# Nanobody edits against cyclopentanol dehydrogenase

The target is cyclopentanol dehydrogenase from Alphaproteobacteria.

Target sequence: MGRLTGKVILVTGAGAGIGRAIAIQAATEGALVTVADIDASACAAVAAEITGQGHAAQAQPLDVTDPFRWTEVTDGIAATHGRLDGLVNNAGIQLSRPLLDTTLDDLRRVFAVNLEGTFLGTQAAMRVMRAAGQGAIVNMSSTLASHPLALNAAYCASKAAVTQLSKVAALEGATSEARIRVNTIHPGVIATPMVEREIADVTRERGLSSDAEVRAEWHRLCPLGIGQPADIAHGAVYLLSDEAAYVTGTELAIDGGHLLT

Starting nanobody, numbered sequentially along its chain: QVQLQESGGGLVQAGGSLRLSCTASGRSFDDYAMGWFRQAPGKEREFVATVGYSGIYTDYADSVKGRFTISRDNAKNTVYLQMNSLKPEDTAVYYCAAKRYYFFGIGPVYSYWGQGTQVTVSS

Structure prediction before any mutation:
Amino acid sequence: MGRLTGKVILVTGAGAGIGRAIAIQAATEGALVTVADIDASACAAVAAEITGQGHAAQAQPLDVTDPFRWTEVTDGIAATHGRLDGLVNNAGIQLSRPLLDTTLDDLRRVFAVNLEGTFLGTQAAMRVMRAAGQGAIVNMSSTLASHPLALNAAYCASKAAVTQLSKVAALEGATSEARIRVNTIHPGVIATPMVEREIADVTRERGLSSDAEVRAEWHRLCPLGIGQPADIAHGAVYLLSDEAAYVTGTELAIDGGHLLT
Amino acid sequence: QVQLQESGGGLVQAGGSLRLSCTASGRSFDDYAMGWFRQAPGKEREFVATVGYSGIYTDYADSVKGRFTISRDNAKNTVYLQMNSLKPEDTAVYYCAAKRYYFFGIGPVYSYWGQGTQVTVSS
């Protein structure tokens, strides 16, 4: 028996990492999942993995910065299933460089994906959900939205903006005619392909024979250590489920204690 | 990995000029901040100049300020060091170096180095 039985869920950035884990876990919990990613082969592979496990999924290529593609995808879901119950805005990019060496084009590129992509998805989903009178949106933020790190100005700013945008959407979604909940998740350090590549790169650049020392340094950033994509996926499932019916506008930290250090 | 190759060194008279080039191959050049270092015989390698990713942020050792200019051309995957008003004490092997910053702020020092190019300034 699944916590999302019969719910129609869309997940962006779902071809890898946290988004993949959310798509898989939501489908395991009984959802009909649309796996969306700009990488068509990646989202097709994840959808095939889900259906190979006996669960329901389809793939949709989606550049979250494309408003016409958002309309096509959300209209297609509504046409096929008659509803959209949940959206996870997970697609995002990061950029690490000194503030004084961050160009306006760099800033705009990060904001286009992280902020504008989330904005377009939130708008598209709320239009469908308002017609049905219900829905749940999970917007991926970060501990860096409030707990910044040097060298990450564009990323930190974009995630802070996503956090505030989500609270406005939560207020506007909570009407007598529509019950749309909007929440953010704030991950700490999670073992995604990106994090694993950085650990490998640093290990190689230091001439170390194993990644143990580098991994221990990154582990110490969070009191519970480096988390797994599944750790985030469980929280996303909760926020999408009816168990969170009274939860809106919240910032759910799933960070292994990162915000306390 | 990025691979770096310097060129443009040689013999020059005091007061003269040279332009060093460093061409990068492998991973995207845009991922790296670039620098020049030098090592004179019997001395430790020392910082000369650095240029950030976009080419806007630059910094120089005090000993070369006003005489040397670092720049980069990302379309050609090349960083340059224009050396003017050269002095005998500028004689050294000049090394091009690259570093990148990582998301979690754990940044290595310059991790990639060229083979070096000799600059000799005669009086």

All structures and binding effects described here are computed estimates, and none has been tested by experiment.

## CDR2 and the edges of the interface

The first mutant was R27G+S54T+Y57F+S111G. Binder Arg27 had no lasting contact, Ser54 hydrogen-bonded to target Asp101, Tyr57 lay against that aspartate, and Ser111 touched target Glu205. Predicted affinity was essentially unchanged, so the starting design remained the running best. Thr54 only grazed the target, Phe57 rested on target Leu100, and both glycines stood free, suggesting that the original contacts were dispensable or offset.

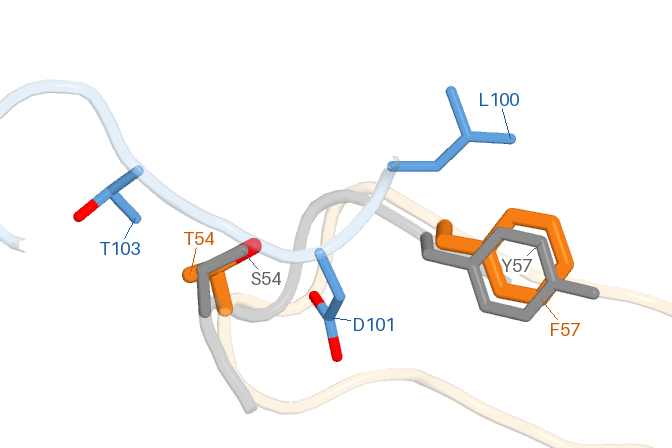
S54T and Y57F beside target Leu100, Asp101 and Thr103, with old side chains gray, new ones orange and target residues blue. These views use one predicted model apiece and draw its polar contacts as dashes; only those that persist from model to model count as bonds in the text.

## The pocket around binder position 103

F103N replaced a CDR3 ring that nestled among target Gln94, Leu144, Asn152 and Tyr155, while its backbone hydrogen-bonded to target Ser96, Asn152 and Glu198. Computed binding went down sharply. The mutant could not be placed reliably on the target. A small polar amide probably filled this partly hydrophobic pocket poorly.

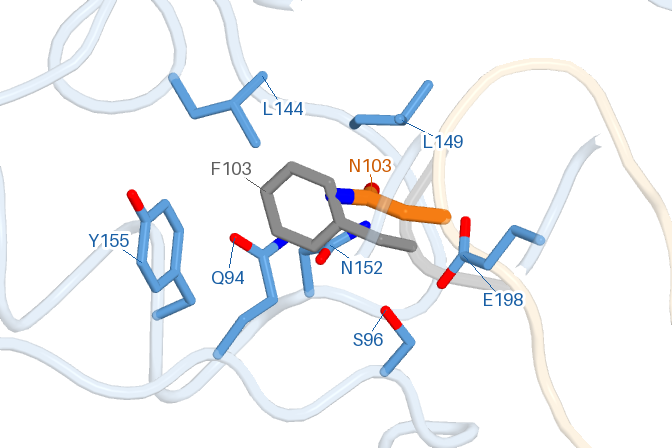
F103N with target Gln94, Leu144, Asn152 and Tyr155.

F103M exchanged the same ring for a flexible, sulfur-containing chain. This mutant was predicted to bind more tightly and became the running best. Met103 kept contact with target Gln94, Leu144 and Tyr155, along with backbone bonds to Ser96 and Asn152. Binder Tyr102 switched its hydrogen bond from target Glu205 to Asp201. Methionine may have conformed to the pocket more easily than a rigid ring.

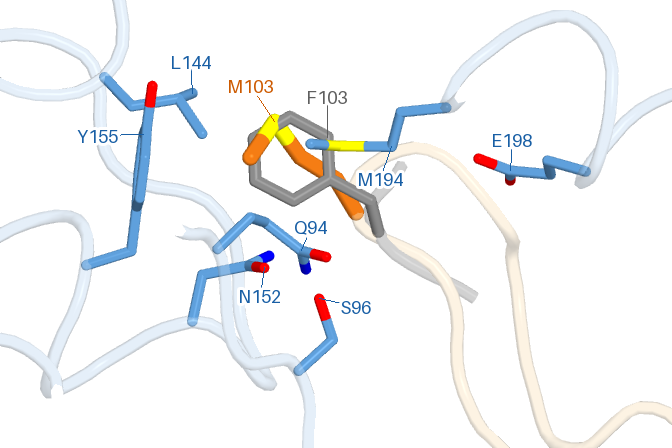
F103M among target Gln94, Ser96, Leu144, Asn152 and Tyr155.

## The neighboring CDR3 side chains

Y101I+F104L removed two aromatics. Binder Tyr101 had covered target Ser96, Arg97, Pro98 and Leu151, and Phe104 had met target Leu149, Val189 and Leu221. Predicted affinity was lower. The binder shifted, leaving Ile101 on target Pro98 and Leu151, and Leu104 on target Trp218 and Leu221. Smaller side chains may have seated the loop less well, though either edit could have been responsible.

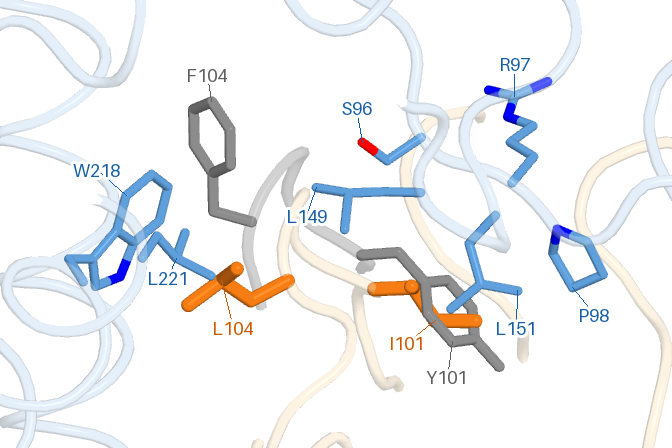
Y101I and F104L near target Pro98, Leu151, Trp218 and Leu221.

Y101N changed only the tyrosine spanning target Ser96 to Pro98 and Leu151. The mutant was inferior by the score. Asn101 still reached target Ser96 and Leu151 but lost Arg97 and Pro98. Tyrosine's broad face, a good shape for stacking on proline, was probably what it lacked.

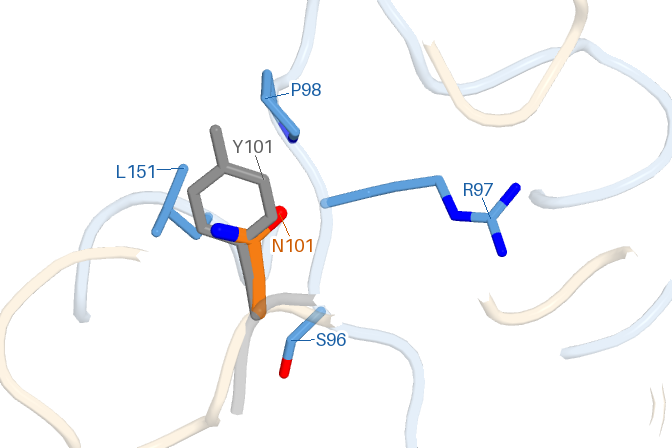
Y101N beside target Ser96, Arg97, Pro98 and Leu151.

Next came Y102L+I106G. Binder Tyr102 had leaned on target Glu198 and Asp201, hydrogen-bonding to the latter, while Ile106 merely brushed target Leu151. Computed binding went up, and both edits entered the running best. Leu102 touched only target Glu198, and Gly106 remained marginal. Elsewhere, binder Arg100 formed a salt bridge with target Asp201, and Phe104 reached target Met194. Shedding bulk may have let the loop settle, but neither edit was tested alone.

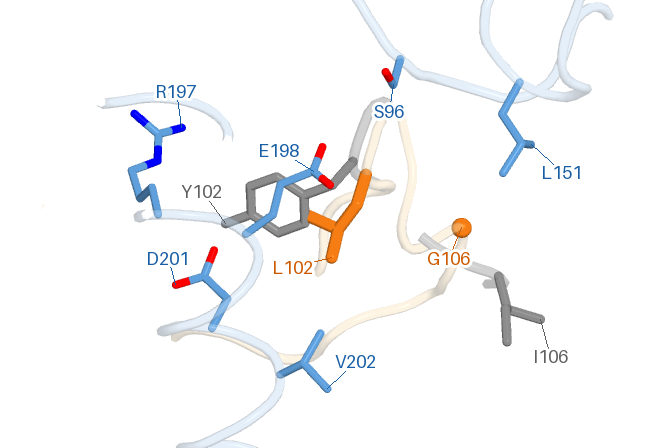
Y102L and I106G near target Leu151, Glu198 and Asp201.

S54D+Y101F+L102G+M103F altered a serine skimming target Asp101 and Thr103, the tyrosine over target Pro98, the leucine on target Glu198 and the pocket methionine. Predicted affinity was much lower. No dependable binding arrangement emerged. Charge repulsion near target Asp101, a looser loop and the returning ring at binder position 103 were all possible causes.

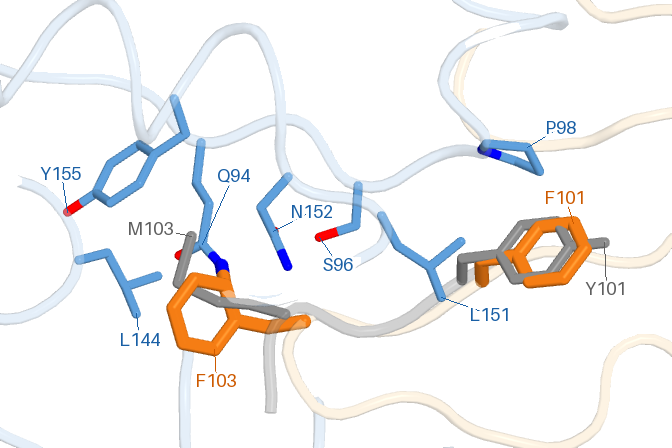
M103F and Y101F with target Gln94, Pro98, Leu144 and Leu151.

In S28T+L102R+M103F+G106L, the outgoing Ser28 had no regular partner, Leu102 touched target Glu198, Met103 filled its pocket, and Gly106 grazed target Leu151. The mutant was predicted to bind far more weakly. Arg102 nevertheless formed salt bridges with target Glu198, Asp201 and Glu205, and Leu106 met target Trp218. Phe103 lacked methionine's backbone bonds and its contacts with target Tyr155 and Met194. The new ion pairs, which carry a cost in displaced water, apparently could not make up for a poorer pocket fit.

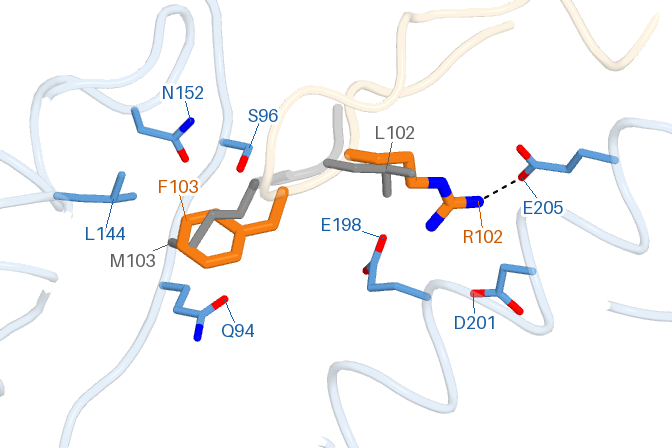
M103F and L102R with target Gln94, Asn152, Glu198, Asp201 and Glu205.

## The surface around target Trp218 and Leu221

Y53F+K99I+F104Y+G105L touched both CDR2 and CDR3. Binder Tyr53 lay on target Arg97 and Asp101, and Lys99 had no steady partner. Phe104 contacted target Leu149, Val189, Met194, Val195, Trp218 and Leu221, while Gly105's backbone bonded to target Glu198. The mutant was superior by the score, and all four edits joined the running best.

Phe53 preserved the old contacts, and Ile99 stayed off the target. Tyr104 lay against target Leu144, Leu149, Val189, Leu221 and His258, while Leu105 covered target Trp218 and Leu221. Binder Arg100 added a salt bridge to target Glu198. Sharing this hydrophobic surface between two side chains plausibly helped, though no single edit could be credited.

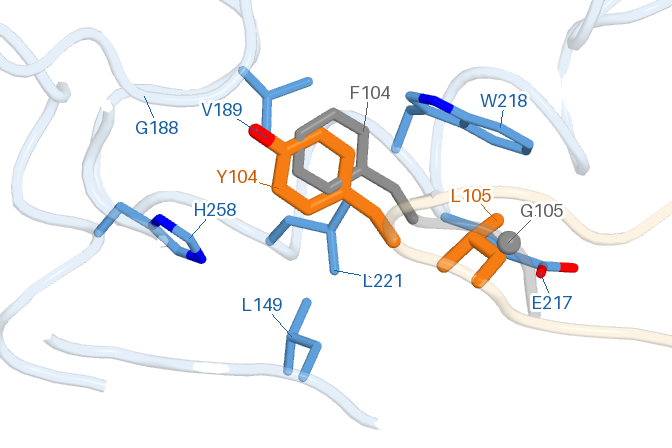
F104Y and G105L with target Leu149, Val189, Trp218, Leu221 and His258.

## Contacts along the target's Ser96–Asp101 loop and across the site

Y101K+L102F replaced the tyrosine on target Ser96, Pro98 and Leu151 and the leucine on target Glu198. Computed binding fell steeply. The modeling found no convincing placement. Lysine may have suffered from both the missing ring and nearby target Arg97, while Phe102 may have crowded the loop.

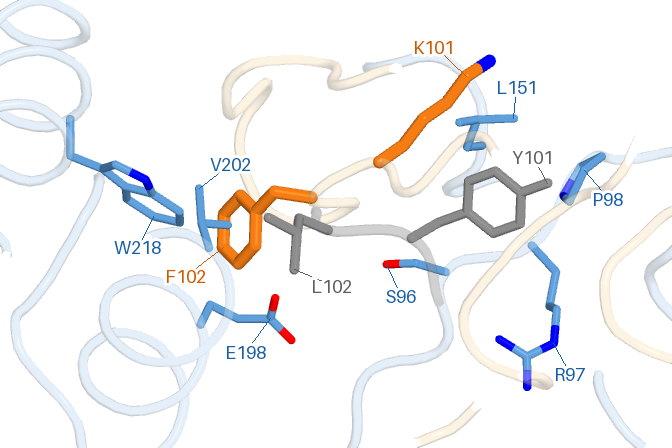
Y101K and L102F near target Arg97, Pro98, Leu151 and Glu198.

F53D+Y57M+Y101L+M103Y changed the rings on target Arg97, Leu100, Asp101 and Pro98, together with the pocket methionine. This mutant was far inferior by the score. Its position on the target was uncertain, so no contacts could be assigned. Stripping three rings while putting a bulky one into the pocket probably disturbed several supports at once.

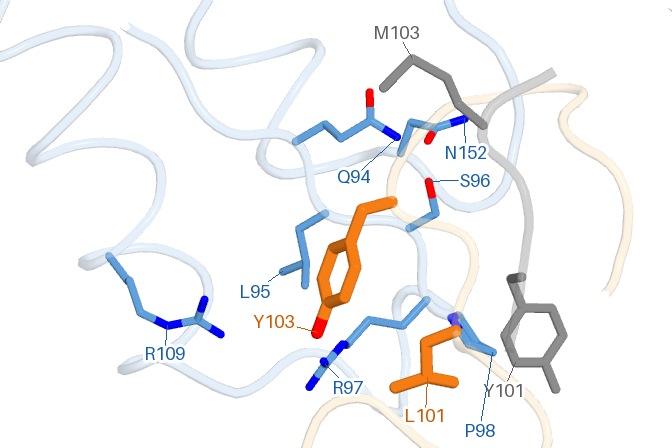
M103Y and Y101L laid onto the earlier design's pose, with target Gln94, Ser96, Pro98 and Asn152.

F53R+L105E+Y110R+Y112E introduced four charges. Binder Phe53 had rested on target Arg97 and Asp101, Leu105 on target Trp218 and Leu221, and Tyr110 on target Glu205, while Tyr112 skimmed target Arg204. Much weaker binding was predicted. Again no trustworthy complex formed. One likely liability was Glu105, a carboxylate facing hydrophobic residues with target Glu217 nearby.

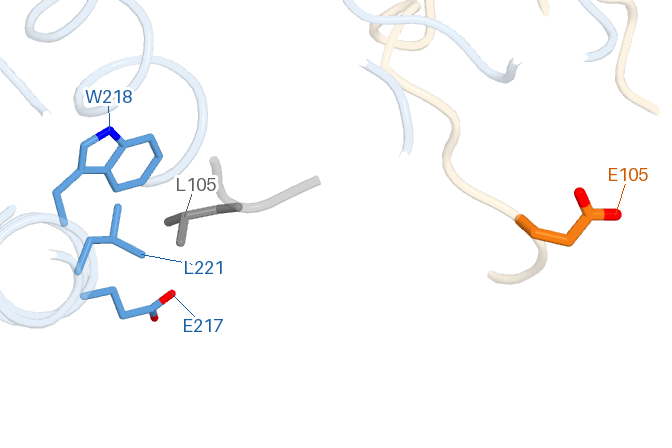
L105E laid onto the earlier design's pose, beside target Glu217, Trp218 and Leu221.

Y101V put a small hydrophobic residue in place of the ring on target Ser96, Pro98 and Leu151. Predicted affinity dropped. Val101 touched target Ser96, Arg97 and Leu151 but missed Pro98, and binder Tyr104 lost target Leu221 and His258. Taken with Y101N, this suggested that the position needed tyrosine's size and shape, beyond simple hydrophobicity.

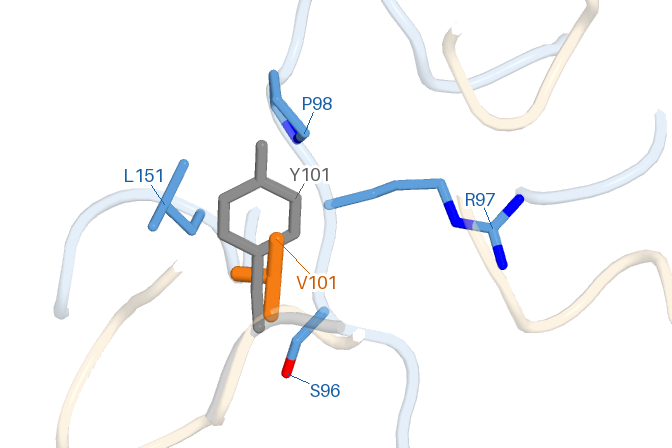
Y101V beside target Ser96, Arg97, Pro98 and Leu151.

## The CDR3 tip and the acidic helix

R100K+Y104D+L105F+S111L altered the arginine bridging target Glu198 and Asp201, the pair covering target Leu221 and its surroundings, and a serine whose backbone bonded to target Arg204. Computed binding went down by a wide margin. Lys100 bridged only to target Asp201, which Leu111 also touched, and Phe105 met target Val202 and Trp218. Asp104 gave up tyrosine's contacts and sat close to target Glu198, making lost packing and charge repulsion likely contributors.

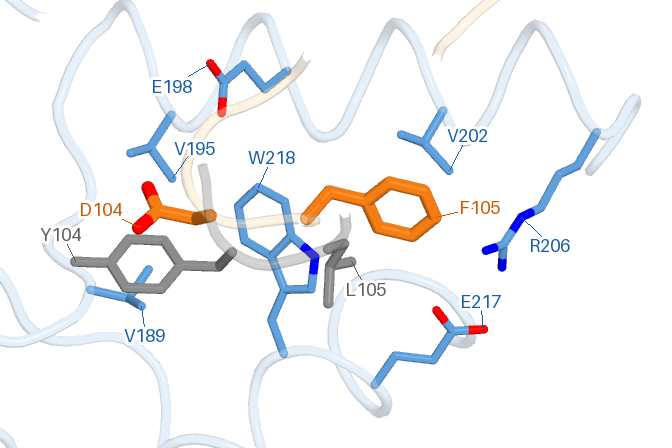
Y104D and L105F with target Val189, Glu198, Val202 and Trp218.

M103I swapped the methionine among target Gln94, Leu144, Asn152 and Tyr155 for a branched residue of similar size. The mutant was predicted to bind more weakly. Ile103 touched target Gln94 and Met194 but no longer reached Leu144 or Tyr155, and its backbone bond to Ser96 was gone. Branching close to the backbone probably kept it from extending into the pocket.

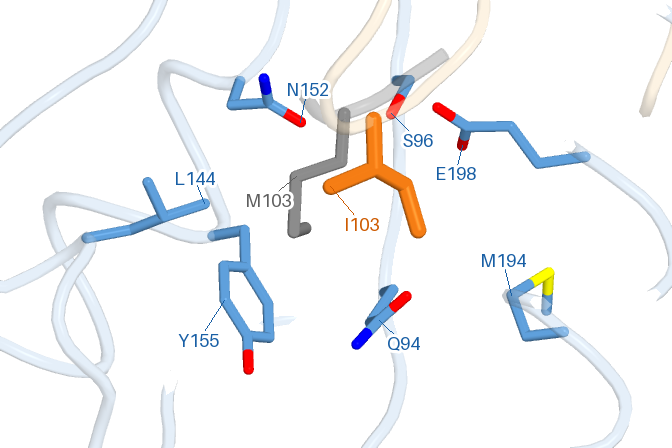
M103I with target Gln94, Leu144, Tyr155 and Met194.

L102N+P108H replaced the leucine on target Glu198 and a proline that only brushed target Glu205. Predicted affinity was lower. Asn102 made only glancing contacts and His108 no steady ones, while binder Met103 lost its backbone bond to target Ser96 and its packing against Asn152. Either edit may have loosened the loop's seating.

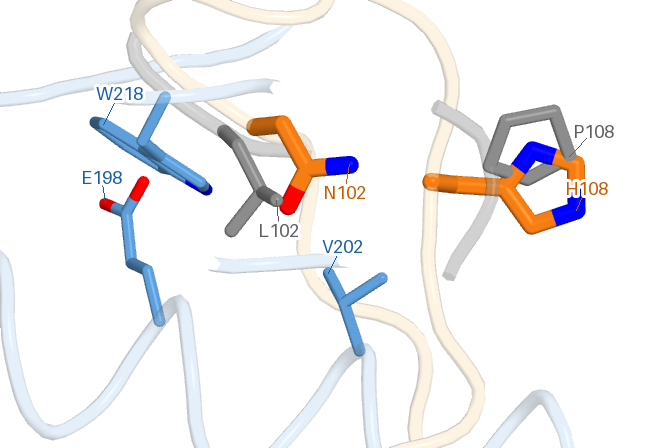
L102N and P108H near target Glu198, Val202 and Trp218.

S54D+R100G changed the serine near target Asp101 and Thr103 and the arginine paired with target Glu198 and Asp201. Computed binding went down. Asp54 touched target Thr103 but approached the like-charged Asp101, and Gly100 made no lasting contact. Binder Tyr104 and Leu105 both left target Leu221. Repulsion and the missing salt bridges could each have contributed.

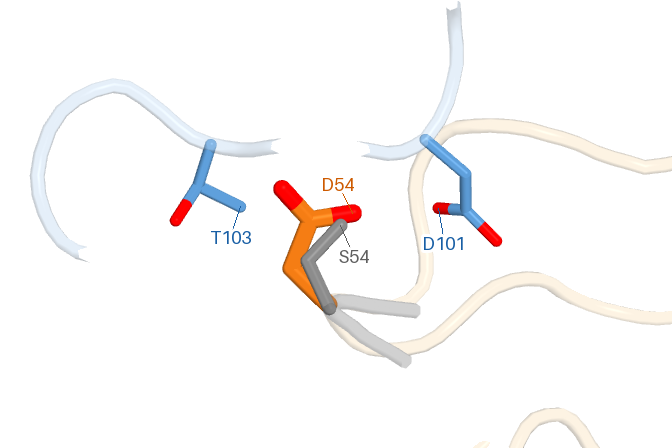
S54D beside target Asp101 and Thr103.

## What this target wants from a binder

The overall best design carried Y53F+K99I+Y102L+F103M+F104Y+G105L+I106G. It was predicted to bind far more tightly than the starting nanobody, with moderate confidence in the modeled interface.

Final sequence: QVQLQESGGGLVQAGGSLRLSCTASGRSFDDYAMGWFRQAPGKEREFVATVGFSGIYTDYADSVKGRFTISRDNAKNTVYLQMNSLKPEDTAVYYCAAIRYLMYLGGPVYSYWGQGTQVTVSS

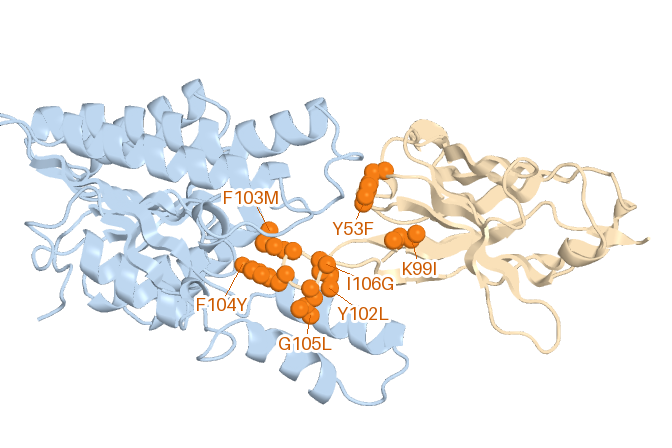
The final complex, with the target pale blue, the binder pale orange and side chains that differ from the start as orange spheres.

The predictions favor an interface carried by binder positions 100 to 105. Single edits give the clearest evidence for two of them. Position 103 prefers flexible, unbranched methionine in the pocket by target Leu144 and Tyr155, and position 101 prefers tyrosine over target Pro98 and Leu151.

Combined edits suggest the rest: Arg100 facing target Glu198 and Asp201, a medium hydrophobic residue such as leucine at 102, Tyr104 toward target Val189 and His258, and Leu105 on target Trp218 and Leu221. Gly106 fits this arrangement, and the favored designs keep aromatic rings at binder positions 53 and 57 near target Asp101.

The predictions argue against small replacements for Tyr101 and against polar, branched or aromatic replacements for Met103. Less directly, they disfavor acidic residues at binder positions 54, 104 and 105, and extra salt bridges gained at the expense of the pocket fit.